Scientist: The target is anti-sigma F factor: MYDNSMKIEFISKSQNESFARVSVAAFVSQLDPTLDELTDVKTAVSEAVTNSIIHGYENKEGIVKIEASIKGRELILIVEDNGIGIENIDMAMQPLYTSKPELERSGMGFTVMETFMDSLQVESEKNKGTRLIMKKVFNSLS

The starting binder is: SLKEIETQALKARAQRILKKFFKALFEWMATDDKDLREKLKKEMEVAVEQLKPILAQVLENLANGEMLKENRDMKEQIKNIIYGYEKVLKQ

Here is the predicted structure of the unmutated complex.
Amino acid sequence: MYDNSMKIEFISKSQNESFARVSVAAFVSQLDPTLDELTDVKTAVSEAVTNSIIHGYENKEGIVKIEASIKGRELILIVEDNGIGIENIDMAMQPLYTSKPELERSGMGFTVMETFMDSLQVESEKNKGTRLIMKKVFNSLS
Amino acid sequence: SLKEIETQALKARAQRILKKFFKALFEWMATDDKDLREKLKKEMEVAVEQLKPILAQVLENLANGEMLKENRDMKEQIKNIIYGYEKVLKQ
């Protein structure tokens, strides 16, 4: 049982990346995060949503779903798409595995999420979409 | 335990350096200014050099069987950044 949660979904248009960032930041603000903590989450959301738009859906339009849940001081952030998925997760977790700039950023995005959040779990299968599960514990303002 | 505290400190240090690397990378990707891009590449290189001794300590911890999950996670994260920078971005 979570102390609080929210869900949003939107179509995979690039302008909705900023909508996602702002929406999650607004939700997380209830924890009174530091600026750095808030920026970390916004960075992770940006990379997760960009991954779904560019890799998951490519030239097709689809739905991106985000669930943010709070238990105590822990945020659990789930970003999900029903796009093409990832056939080889081990290779996709390598930074910069593609030669194209926009795909290079997406390849690095998993490492970005791991860096700015406390953990990342990737659940994906070819043609079944991708589910990214991230966690972050927020320090109290004591 | 002392080993857990030391590993958490090492992880915190690595994370601070990795955040510096990514912040420089994101700014580098966002600008066309050649002088700023060169400065940002140098910042990324400094971060990479700071990660190398941390990787060495992580590998030593793994060799001693200490905090295996945490050190394996750090190893993969740091290696991916060093490899990615040197193979793709430094060129």

Every structure and outcome here comes from comparing computed predictions, and none is measured.

What happens with A9E, Q57E and K75R, one in each binder helix?

Colleague: None of the original residues keeps a steady contact with the target, and the mutant ranks about level with the start, which remains the parent. The replacements make no lasting contact either, probably why they matter little.

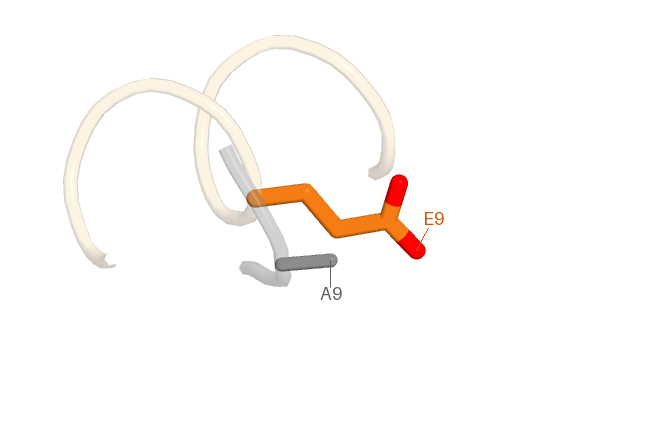
A9E has no target residue near enough to draw; close-ups show old side chains in gray, new ones in orange and target residues in blue. Throughout, dashed lines are the polar contacts of just the one model drawn; a bond that most other predictions lack is treated as absent in the text.

Scientist: What about M29T in helix 1, with N80Y and I81L in helix 3?

Colleague: M29, N80 and I81 rest against the target's R105, P95 and T111, respectively. This mutant ranks slightly lower. T29 still meets R105 and Y80 spans target Q94 and P95, while L81 trades T111 for target M108. Leucine's different branching may fit less well, though its effect isn't isolated.

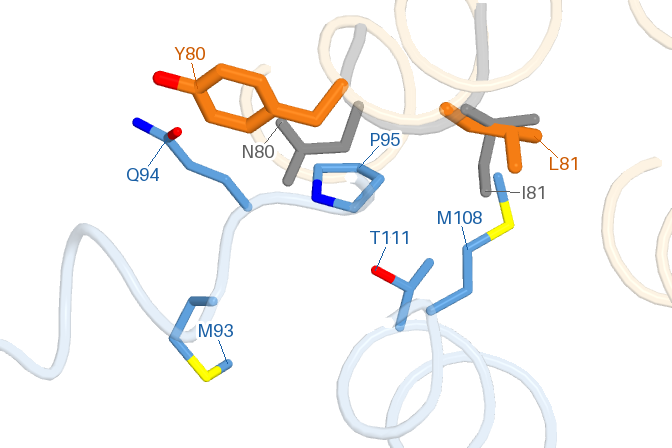
N80Y and I81L beside target Q94, P95, M108 and T111.

Scientist: And F26Q, M29W and N80S?

Colleague: F26, in helix 1, lies against target T43 and V112, while M29 and N80 touch R105 and P95. The result ranks lower. The binder can't be placed reliably, so its new contacts are unknown, but polar glutamine is plausibly a poor substitute for a ring covering nonpolar surface.

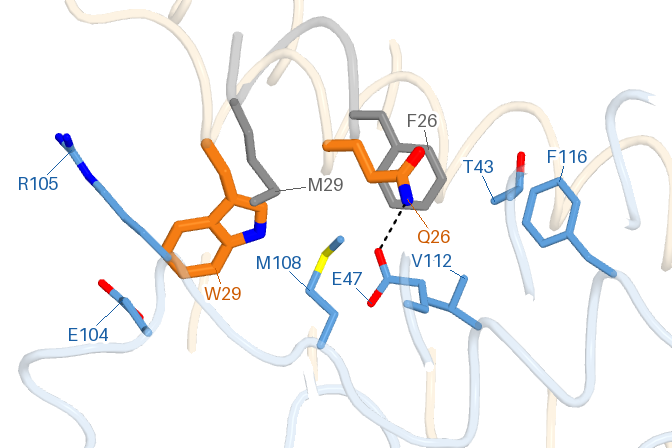
F26Q and M29W with target T43, R105 and V112.

Scientist: How do Q15K, M29E and E66Y fare?

Colleague: Q15, in helix 1, hydrogen-bonds to the backbone of target T115. M29 touches R105, and the binder's loop residue E66 has no steady partner. This mutant ranks higher and becomes the parent. K15 lies along T115 and bonds to target M117's backbone, while E29 adds a salt bridge to R105. Those gains seem likelier causes than Y66, which makes no lasting contact.

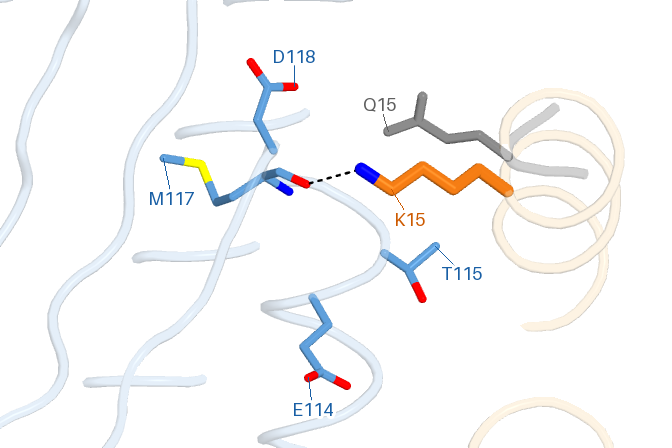
Q15K near target T115, M117 and D118.

Scientist: On that parent, what do K15R, N80Y and V88R do?

Colleague: K15 holds target T115 and M117, N80 touches Q94 and P95, and V88, late in helix 3, meets target E104. The mutant ranks lower. Yet R15 forms a salt bridge with target D118, and Y80 and R88 bond to the target backbone at M108 and L103. The binder also shifts, F26 and E29 lose their packing against R105, and R15 sits near the target's positive K136. Those costs may outweigh the added bonds.

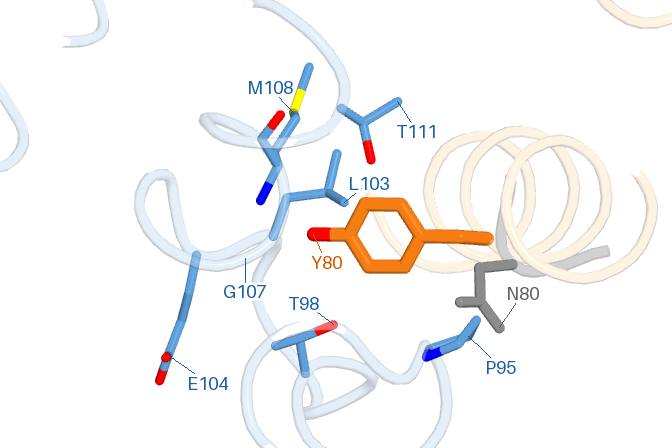
N80Y among target P95, T98, G107 and M108.

Scientist: What of L18Q, F22W and F26V in helix 1, with G84D in helix 3?

Colleague: F22 nestles among target M108, T111, V112, T115 and F116, and F26 covers T43, R105 and V112. L18 and G84 only graze target T115 and L96. This one ranks far lower, with no dependable placement. Tryptophan may be too bulky for F22's site and valine too short to replace F26, though the polar substitutions could also contribute.

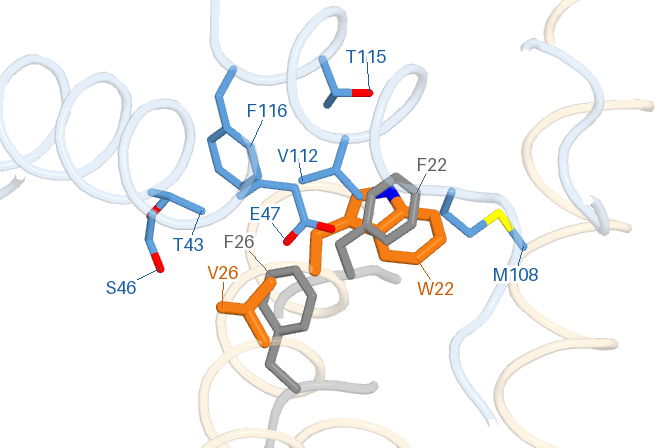
F22W and F26V with target T43, M108, V112 and F116.

Scientist: Suppose the substitutions are F22N, F26E and N80M.

Colleague: The two rings cover that largely nonpolar patch around target V112, and N80 sits against Q94 and P95. The mutant ranks far lower, and its position is uncertain. Asparagine and glutamate are costly to strip of water, so they probably suit the patch badly.

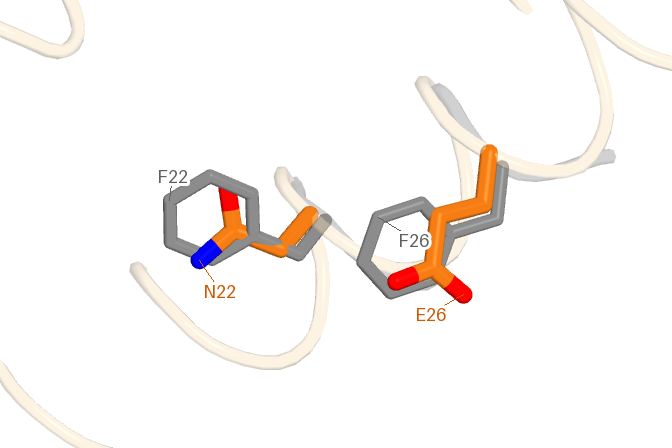
F22N and F26E, with the old binder overlaid on the new pose and no target residue close enough to draw.

Scientist: How about K15S, L18S, K19V and G84F?

Colleague: K15 engages target T115 and M117, while K19, a helical turn along, pairs with target D40 and leans on F116. L18 and G84 make only glancing contact. Together the substitutions rank far lower. No trustworthy arrangement emerges, but serine and valine lack lysine's reach and charge, which could explain the drop.

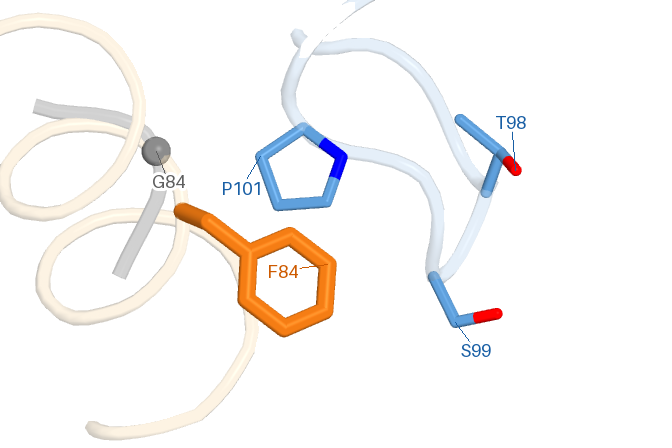
G84F near target T98, S99 and P101, with the old binder overlaid on the new pose.

Scientist: And L18H, I81W and G84V?

Colleague: I81 sits against target T111, while L18 and G84 brush T115 and L96. This mutant ranks lower. H18 hydrogen-bonds to T115 and V84 reaches M108, but W81 only skims the target, and the binder moves, separating F22 from M108 and T115. Extra bulk on helix 3 may be levering that ring out of place.

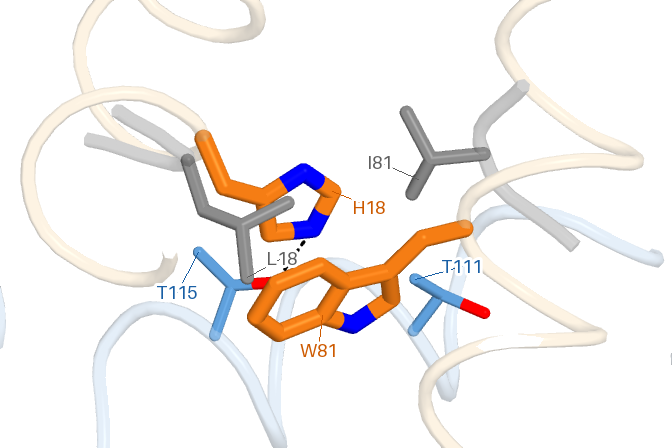
I81W and L18H by target T111 and T115, with the old binder overlaid on the new pose.

Scientist: What follows from L25D, F26D, N80A and G84I?

Colleague: L25, in helix 1, lightly touches target R105 and M108, next to F26 on T43, R105 and V112. N80 meets Q94 and P95, and G84 grazes L96. The mutant ranks far lower and can't be positioned with confidence. Adjacent aspartates probably put charge where nonpolar cover is needed.

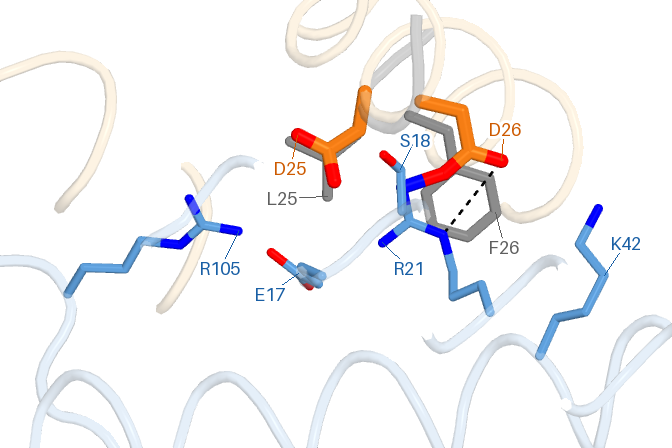
F26D and L25D with target R21, K42 and R105, the old binder overlaid on the new pose.

Scientist: Where does L25H with A56E and N80Q land?

Colleague: L25 skims target R105 and M108, A56 in helix 2 has no steady partner, and N80 touches Q94 and P95. The ranking is essentially unchanged, so the parent stays. Q80 hydrogen-bonds to target T111 and the G107 backbone, while H25 and E56 offer little contact. Any gain may be offset as F26 leaves R105 and binder E29 nears the target's negative E104.

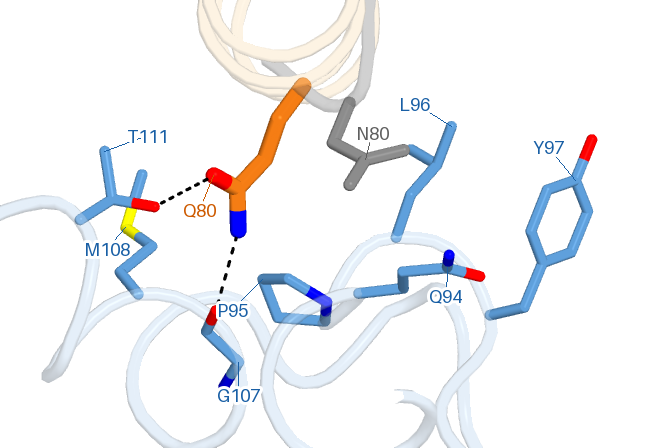
N80Q beside target P95, G107 and T111.

Scientist: What about L18A, L25F and E76R?

Colleague: All three original residues make marginal contact: L18 with target T115, L25 with R105 and M108, and E76, in helix 3, with Q94. This mutant ranks far higher and is the new parent. A18 settles against T115, F25 covers M108, and R76 lies along target M93 and Q94 while forming a salt bridge with E114. Binder N80 also gains a bond to M93's backbone, though F26 and E29 leave R105. Closer nonpolar fit and complementary charge probably help, but no substitution can take the credit alone.

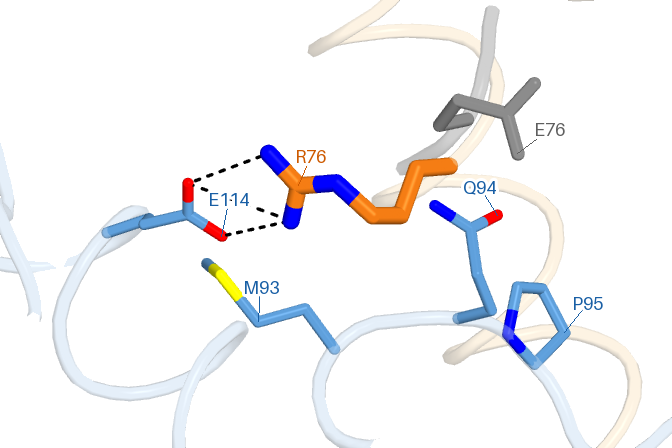
E76R with target M93, Q94, P95 and E114.

Scientist: From there, what do K23M, R76N, Q77H and N80D do?

Colleague: K23, in helix 1, just reaches target F116. In helix 3, R76 and Q77 both bond to target E114, and N80 bonds to M93's backbone and T111. The mutant ranks far lower. M23 rests on F116 and H77 bonds to T115, but N76 loses touch with the target and D80 brings negative charge near E114. Dismantling that polar network is the likely cost.

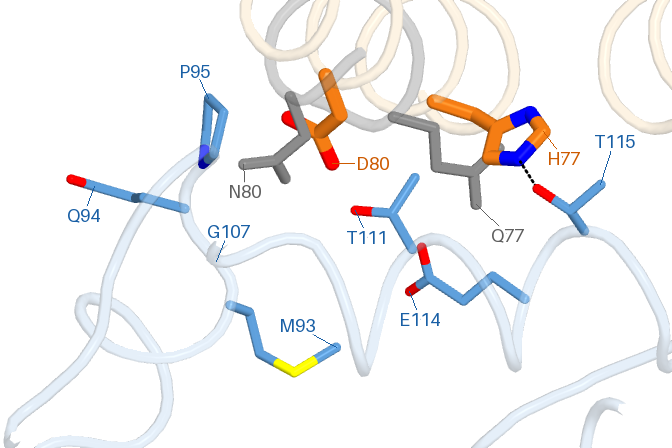
N80D and Q77H among target P95, T111, E114 and T115.

Scientist: And K23H, E29M, K79L and Y83V?

Colleague: K23 grazes target F116, and E29 now lacks a steady partner. In helix 3, K79 touches target P95, and Y83 touches P95 and L96. Ranking slightly higher, this mutant becomes the parent. H23 sits more fully against F116, L79 and V83 both meet P95, and M29 makes no lasting contact. Nonpolar side chains may suit the proline ring, though the small gain could equally come from H23.

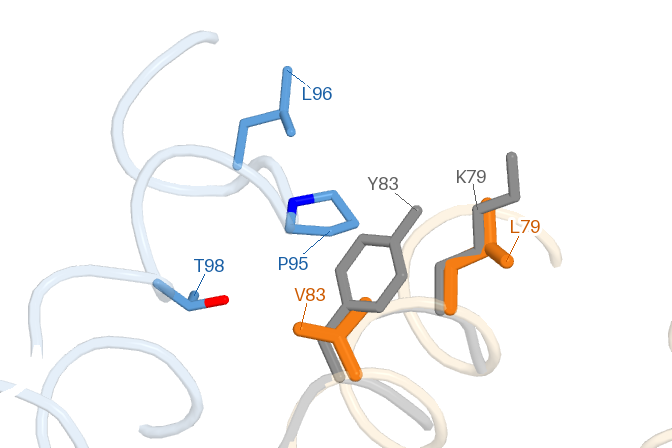
Y83V and K79L beside target P95, L96 and T98.

Scientist: How do K19W, F22L and F26N compare?

Colleague: K19 pairs with target D40, F22 fills the site bordered by M108 and F116, and F26 covers T43 and V112. The mutant ranks far lower, with no reliable geometry to inspect. Removing the lysine's charge and both phenylalanine rings probably takes away much of helix 1's hold.

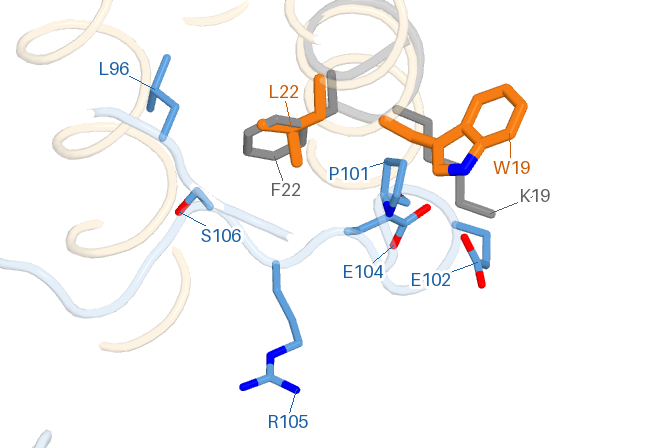
F22L and K19W with target L96, E102, E104 and R105, the old binder overlaid on the new pose.

Scientist: Which design is best overall?

Colleague: The one carrying Q15K, L18A, K23H, L25F, E66Y, E76R, K79L and Y83V, with position 29 back to methionine. It ranks far higher than the start, and its interface is confidently predicted.

Its sequence is: SLKEIETQALKARAKRIAKKFFHAFFEWMATDDKDLREKLKKEMEVAVEQLKPILAQVLENLANGYMLKENRDMKRQILNIIVGYEKVLKQ

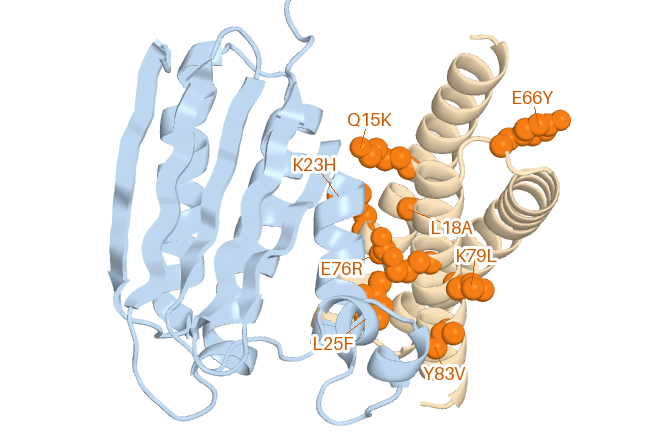
The final complex, with the target pale blue, the binder pale orange and side chains that differ from the start as orange spheres.

Scientist: So what does this target want from a binder?

Colleague: The predictions favor phenylalanines at binder positions 22, 25 and 26 in helix 1, covering the surface around target M108, V112 and F116. Around them they favor a small A18 against T115, H23 against F116, and lysines at 15 and 19 reaching target D118 and D40. On helix 3, they favor R76 and Q77 bonding to target E114, a neutral amide at 80, I81 against T111, and nonpolar residues at 79 and 83 beside P95.

They disfavor polar or smaller replacements for F22 and F26, shortening lysines 15 and 19, negative charge near target E114, and extra bulk at 81 and 84. Because the substitutions come in groups, each of these preferences remains an inference.